# Editing a minibinder against a bacterial pyrophosphokinase

The target is 2-amino-4-hydroxy-6-hydroxymethyldihydropteridine pyrophosphokinase from a Verrucomicrobiota bacterium.

Target sequence: MRCGIGLGSNIENRLAHLRMGCKKTHLLNETGPPIRASSIYETAPVDCQPGTMPYLNAVLEINFRGPPLALLDRLLEIEKAMGRPSERPRNSSRIIDLDVLYAGNLVLNNPEIIIPHPRINRRRFVLTPLAEISPDLVLPGQMRSVRSILESLEDPEQVTRLDVPLFDRE

Starting binder sequence: MSDEYELRMNFAGQTFVARAKGKPSPEMEAALDKVLRLADDDRALSDEEIAETERVLRALGFNATITRN

A model of the two together, with the target as the first chain:
Amino acid sequence: MRCGIGLGSNIENRLAHLRMGCKKTHLLNETGPPIRASSIYETAPVDCQPGTMPYLNAVLEINFRGPPLALLDRLLEIEKAMGRPSERPRNSSRIIDLDVLYAGNLVLNNPEIIIPHPRINRRRFVLTPLAEISPDLVLPGQMRSVRSILESLEDPEQVTRLDVPLFDRE
Amino acid sequence: MSDEYELRMNFAGQTFVARAKGKPSPEMEAALDKVLRLADDDRALSDEEIAETERVLRALGFNATITRN
């Protein structure tokens, strides 16, 4: 099934971290339609602690085969493998955030995860990259496409497209 | 405690719903994966396939149904 994965990084070398997270997540891809990857977007931190950098965000759509908790476990393994900054307290920010945005047309509710991600429709930094790769997508429980929801979003959060590719072919 | 698991999915004009109390075991997740693989084929399950799928899932502890839309 086609799964949308949100990527985020706000710790030094954000671009390198985002690209590494993308590369590792891409390896989860199974046979099917080609993957889709958004441009990289920068968003100003909202209600962030002093000393945090703006987030870089992107979306990757892959073909994943398996139950949705297995997808979550694989993303958690990637986050753990990429590590945490050694200078930060326990439970500090990871160098990469990987979120399940959607998994085909399934709806999942449980204590570990909710799919589709419950806050997609309120987050410009998710909707902007998602609308780039899948503007006509209608998620379960929605009557409107991703593009339509983004166009009507009243929160004028600043989300800026960067002129660098998510995949570093080099 | 309300540690409910609910998965819902539509495929080939059919609706799959699986509910459980708490986190599914590895055996329960493997059984869900088999249903997800059948759904990837976008082929409607026969009455026999539905009955067998529901029986297997229920034996593992799901409240599970597959119904036609």

All structures and binding outcomes here, however plausible, are computed rather than measured.

## Round 1: E6L, L7M

Q: In the binder's first strand, Glu6 makes a backbone hydrogen bond with target Asn109, and Leu7 rests against target Pro68 and Leu108. Are E6L and L7M good or bad for binding?

A: Very bad, the prediction says. No reliable pose emerges, so the starting design remains the template, the best design so far. Flexible methionine may fit this nonpolar patch less well than leucine.

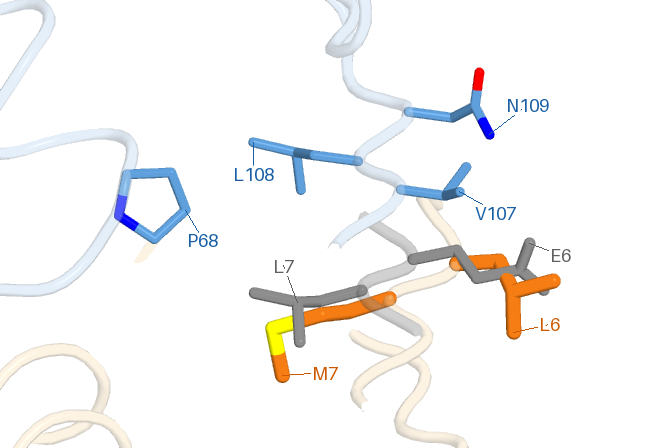
L7M and E6L overlaid on the template's pose, with old side chains gray, new ones orange, and target Pro68, Val107, Leu108 and Asn109 blue. Dashes in these pictures mark polar contacts in a single prediction; the text follows the consensus of the predictions, so the two can differ.

## Round 2: D3N, E6K

Q: Binder loop residue Asp3 grazes target Pro111, while binder Glu6 pairs with target Asn109. How does predicted affinity change with D3N and E6K?

A: It falls sharply, and the binder's placement becomes uncertain. Both edits remove negative charge, which may matter, but neither is tested alone.

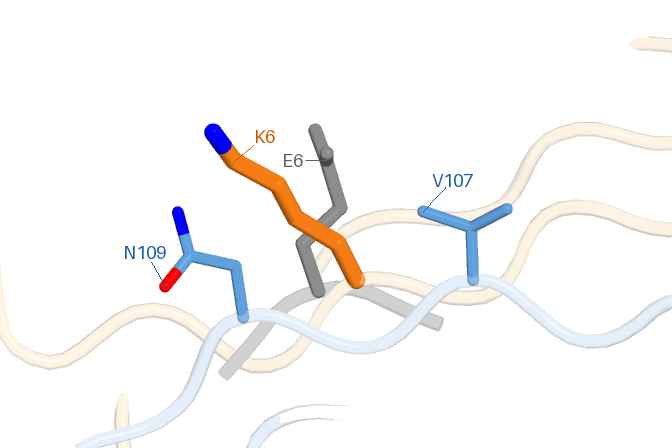
E6K beside target Val107 and Asn109.

## Round 3: N10P, L36I

Q: Binder Asn10, in the first strand, makes a backbone hydrogen bond to target Asn105. Binder Leu36, in the first helix, touches target Pro67. Do N10P and L36I make a better, worse or equivalent binder?

A: A better one is predicted, and it becomes the template. Binder Pro10 now lies against target Asn105, and binder Ile36 against target Met1. Proline may stiffen the strand while isoleucine finds a nonpolar partner, though either could account for the gain.

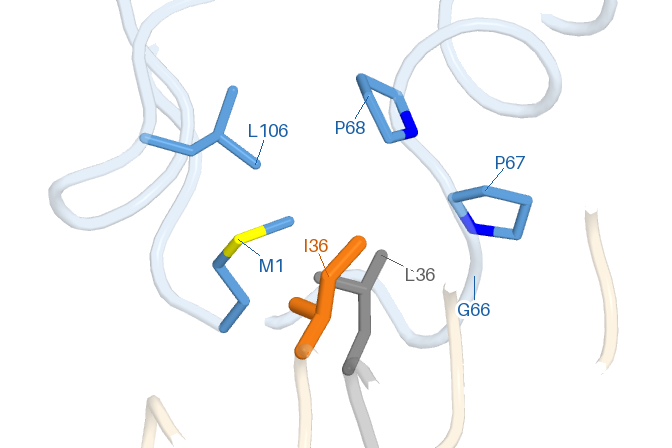
L36I among target Met1, Pro67, Pro68 and Leu106.

## Round 4: E6R, L7F, R8Q, E29Y

Q: Binder Glu6 and Arg8 pair with the target backbone at Asn109 and Val107. Binder Leu7 touches target Pro68, and the binder's helical Glu29 touches target Pro67. Is the E6R, L7F, R8Q, E29Y variant stronger or weaker than the template?

A: Much weaker in the prediction, with no dependable pose. The new aromatic rings might crowd the target's prolines, but four simultaneous edits obscure the cause.

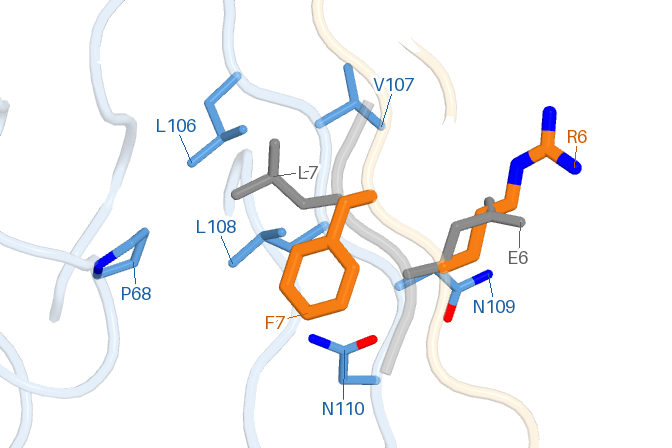
E6R and L7F near target Pro68 and Leu106 through Asn110.

## Round 5: E29D, I36V, R37G, D40Y

Q: Along the binder helix, Glu29 meets target Pro67, Arg37 meets target Arg65, and Ile36 and Asp40 meet target Met1, with Asp40 hydrogen-bonding to its backbone. Could you say whether E29D, I36V, R37G and D40Y are favorable together?

A: No, they are predicted to be highly unfavorable, and the complex cannot be modelled confidently. Glycine may loosen the helix, and tyrosine may forfeit the hydrogen bond.

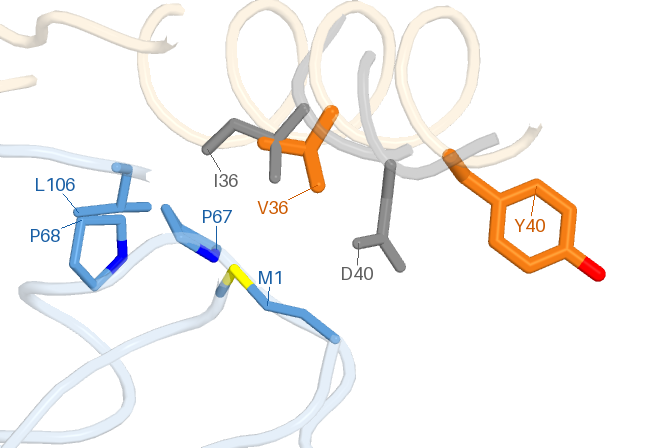
I36V and D40Y overlaid on the template's pose near target Met1, Pro67, Pro68 and Leu106.

## Round 6: I36L, R37W

Q: Binder Ile36 touches target Met1, and binder Arg37 lies against target Arg65 despite their like charges. Do I36L and R37W raise binding?

A: They don't; predicted binding drops steeply, leaving no trustworthy pose. Leu36 is tolerated in the starting binder, so bulky tryptophan is the likelier cause.

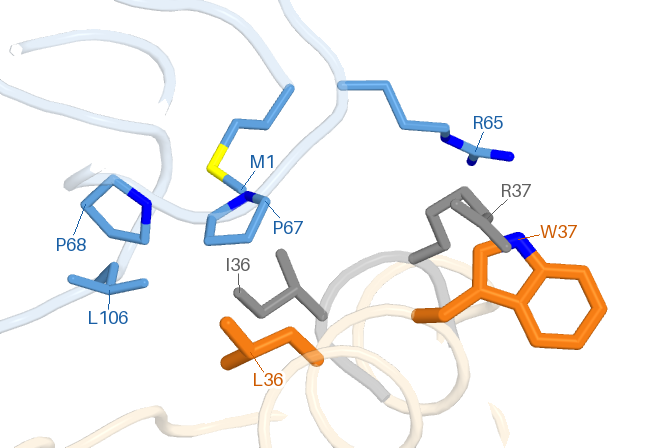
I36L and R37W near target Met1, Arg65 and Pro67.

## Round 7: E6G, M9F

Q: In the binder strand, Glu6 pairs with target Asn109 and Met9 leans on target Leu106. Good or bad for binding: E6G with M9F?

A: Predicted to be very bad, with no clear docking position. Glycine retains the backbone bonding groups but may make the strand too flexible, and phenylalanine may be too bulky.

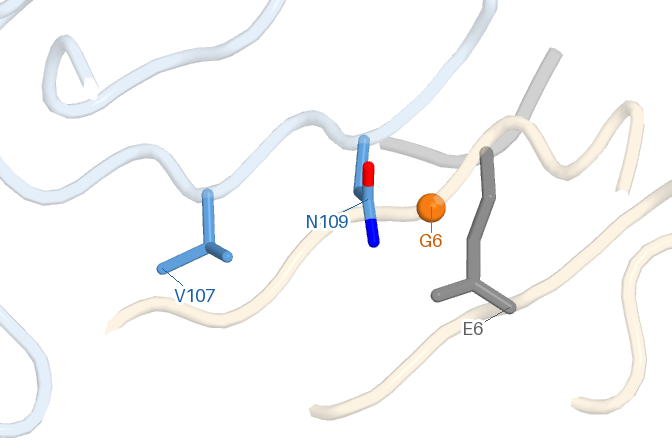
E6G beside target Val107 and Asn109.

## Round 8: R8Y, M9H

Q: Binder Arg8 pairs backbone to backbone with target Val107, and binder Met9 contacts target Leu106. What happens to predicted affinity with R8Y and M9H?

A: It falls a long way, and the pose is unresolved. Polar histidine may be a poor partner for leucine.

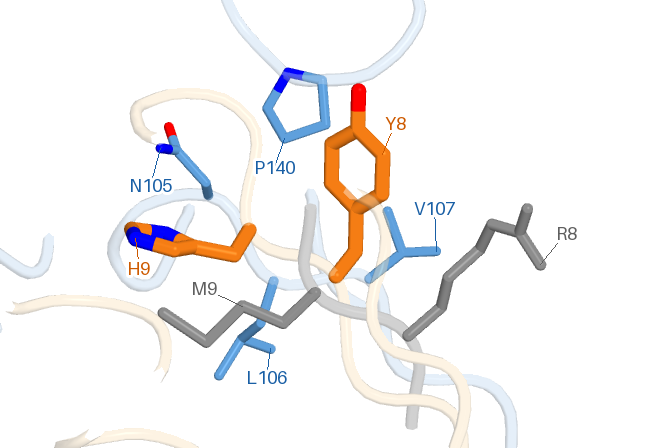
R8Y and M9H overlaid on the template's pose near target Asn105, Leu106, Val107 and Pro140.

## Round 9: I36D, D40E

Q: Binder Ile36 and Asp40 both touch target Met1, and Asp40 bonds to its backbone. Do I36D and D40E give a better, worse or equivalent binder?

A: A far worse one is predicted, without a reliable pose. Placing charged aspartate against a nonpolar surface probably carries a cost for shedding water.

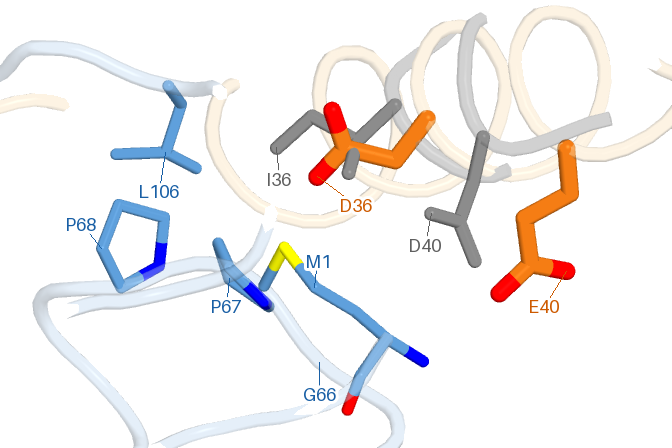
I36D and D40E overlaid on the template's pose near target Met1, Pro67 and Leu106.

## Round 10: M9I, D40E

Q: Binder Met9 rests on target Leu106, and binder Asp40 touches and hydrogen-bonds to target Met1. Is the M9I, D40E variant stronger or weaker than the template?

A: Stronger, as predicted, and both edits carry forward. Glu40 keeps the old contacts, while Ile9 only brushes target Leu106. Binder Leu7 trades target Pro68 for Leu106, and binder Ile36 leaves target Met1.

These contacts don't readily explain the gain, although isoleucine's preference for strands might. Glu40's presence here points to I36D as the problem in round 9.

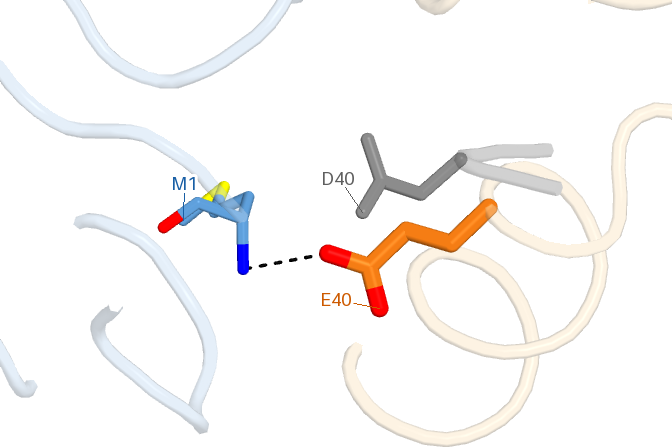
D40E beside target Met1.

## Round 11: E4L, E29M

Q: Binder strand residue Glu4 skims target Asn109, Asn110 and Pro111, and binder Glu29 touches target Pro67. Would you call E4L with E29M favorable?

A: No, predicted binding is far poorer. Leu4 still only skims the target, while Met29 reaches target Pro67 and Leu69. Binder Ile9 settles onto target Leu106, and binder Asp33 loses target Gly66. The contacts leave so large a drop unexplained.

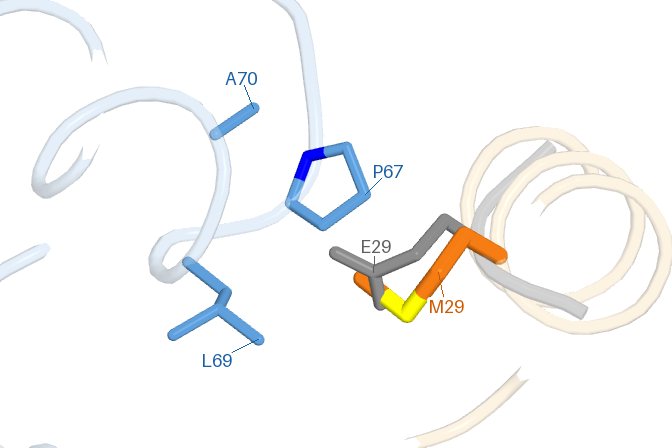
E29M near target Pro67, Leu69 and Ala70.

## Round 12: P24L, D33I

Q: Binder Pro24, in a loop, grazes target Leu69. Binder Asp33, in the helix, lies against target Gly66 and Pro67. Do P24L and D33I raise binding?

A: They don't; they greatly lower it in the prediction, and no convincing pose remains. The target's loop backbone may prefer a polar neighbor, or the binder's loop may need proline's rigidity.

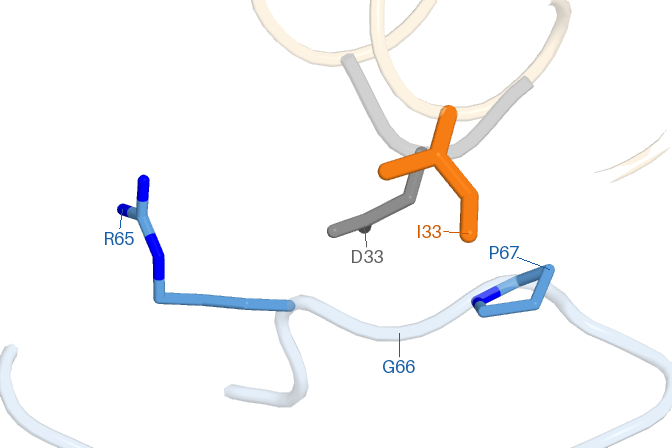
D33I near target Arg65, Gly66 and Pro67.

## Round 13: I9M, E29M

Q: Binder Ile9 brushes target Leu106, and binder Glu29 contacts target Pro67. Are I9M and E29M good or bad for binding?

A: Very bad, as computed, even though Met9 sits on target Leu106 and Met29 adds target Leu69. Earlier templates tolerate Met9, so suspicion falls on E29M, shared with round 11. More nonpolar contact need not improve a design.

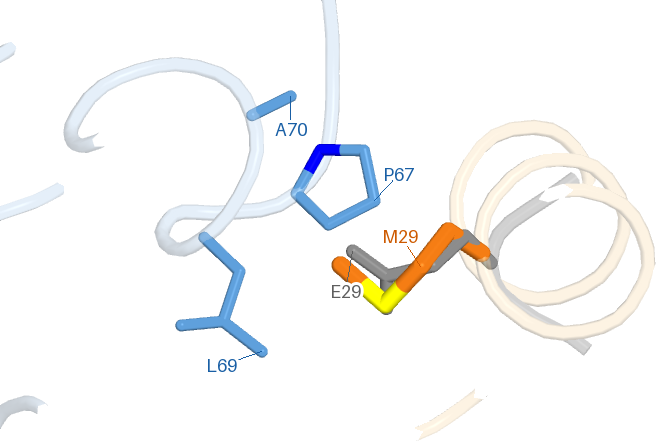
E29M beside target Pro67, Leu69 and Ala70.

## Round 14: Y5F, E29D, R37Q, E40K

Q: Binder strand residue Tyr5 nestles against target Leu69, Leu108 and Asn110. Binder Glu29, Arg37 and Glu40 meet target Pro67, Arg65 and Met1, respectively. How do Y5F, E29D, R37Q and E40K change predicted affinity?

A: It plunges, and the binder has no dependable placement. Lysine cannot accept a hydrogen bond as glutamate does, which is one possible cause among several.

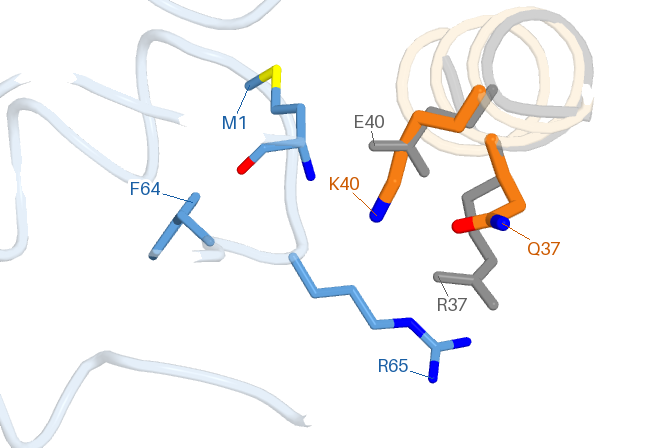
E40K and R37Q overlaid on the template's pose near target Met1, Phe64 and Arg65.

## Round 15: E4L, K23L

Q: Binder Glu4 lightly touches target Asn109 through Pro111. Binder loop residue Lys23 lies on target Leu69 and forms a salt bridge with target Glu112. Is the E4L, K23L binder better, worse or equivalent?

A: About equivalent in the prediction, so the template stays. Leu23 keeps target Leu69 but loses the salt bridge, while Leu4 gains a backbone hydrogen bond to target Asn110. Binder Ile9 and Ile36 close onto target Leu106, and binder Pro24 onto target Leu69. These gains may offset the lost charge pair.

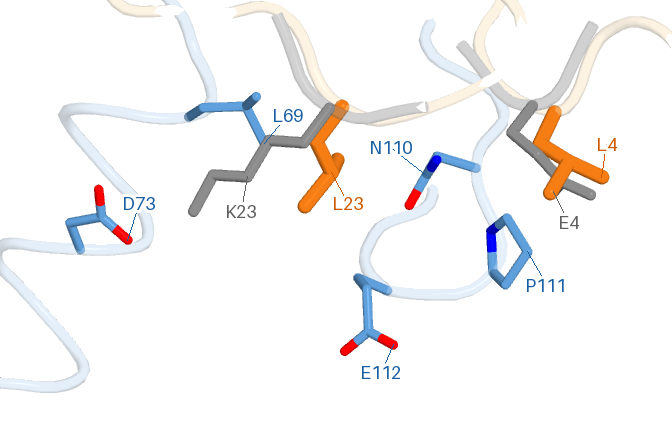
K23L and E4L near target Leu69, Asp73, Asn110, Pro111 and Glu112.

## Round 16: E4A, P24F, D33N, R37K

Q: Binder Glu4 skims target Asn109 through Pro111, and binder Pro24 skims target Leu69. Binder Asp33 meets target Gly66 and Pro67, and binder Arg37 meets target Arg65. Is the E4A, P24F, D33N, R37K variant stronger or weaker?

A: It is predicted to be much weaker, with an uncertain pose. As in round 12, binder Pro24 and Asp33 are both replaced, suggesting that at least one matters.

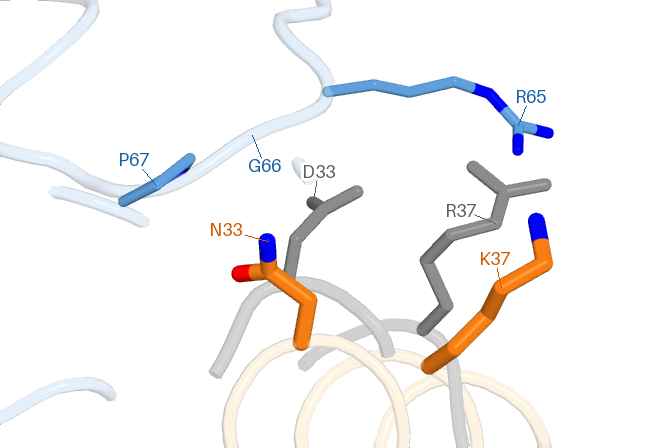
D33N and R37K near target Arg65, Gly66 and Pro67.

## Round 17: E4L, R8Q, F16L, K23R

Q: Binder Glu4 grazes target Asn109 through Pro111, binder Arg8 pairs with target Val107, and binder Lys23 engages target Leu69 and Glu112. Phe16, in the binder's second strand, has no lasting target contact. Could you say whether E4L, R8Q, F16L and K23R are favorable?

A: Yes, predicted binding improves, and all four are kept. Arg23 stays on target Leu69 and forms salt bridges with target Asp73 and Glu112. Leu4 rests on target Pro111, and Gln8 keeps its backbone pairing while packing against target Val107. Binder Ile9 and Ile36 gain target Leu106, while binder Glu40 loses its packing against target Met1.

Arginine's broad charged group plausibly suits the neighboring acids, but no edit can be credited alone.

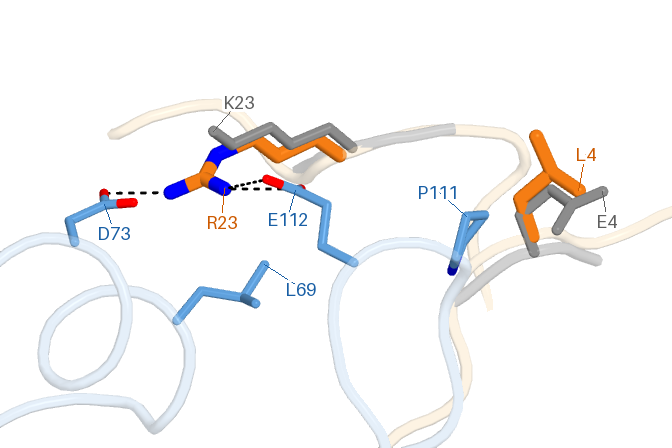
K23R and E4L near target Leu69, Asp73, Pro111 and Glu112.

## The design with E4L, R8Q, M9I, N10P, F16L, K23R, L36I and D40E

The round 17 design is the best overall and is predicted to bind far better than the start. It combines the edits of rounds 3, 10 and 17.

Final sequence: MSDLYELQIPFAGQTLVARAKGRPSPEMEAALDKVIRLAEDDRALSDEEIAETERVLRALGFNATITRN

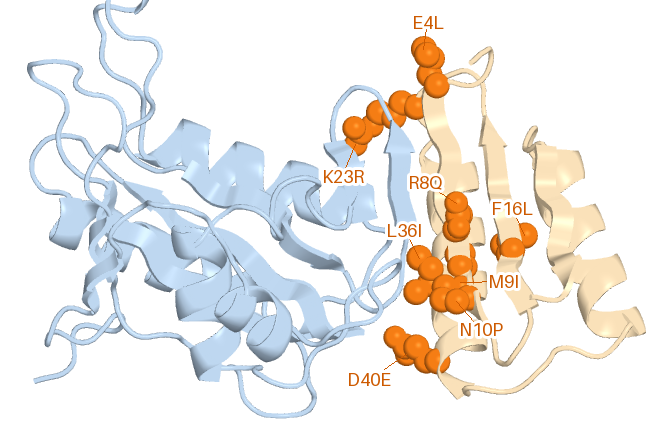
The final complex, with the target pale blue, the binder pale orange, and side chains that differ from the start as orange spheres.

## What this target wants from a binder

The predictions favor a binder strand whose positions 6 and 8 pair with the backbone of target Asn109 and Val107. Around that pairing, the binder's largely nonpolar Leu4, Tyr5, Leu7, Ile9 and Pro10 cover target Pro68, Leu69, Asn105, Leu106, Leu108 and Pro111.

At binder position 23, they favor arginine reaching target Asp73 and Glu112, though leucine is tolerated alongside E4L. On the binder helix, they favor acidic Glu29 and Asp33 beside target Pro67, nonpolar Ile36 against target Pro67 and Leu106, and a hydrogen bond acceptor at 40 for target Met1.

The predictions disfavor every variant that replaces binder Glu6, Leu7, Pro24, Glu29, Asp33 or Arg37, even though Arg37 faces a like charge. Rings at binder position 9 and aspartate at 36 also look worth avoiding. Because every round combines edits, these preferences remain inferences.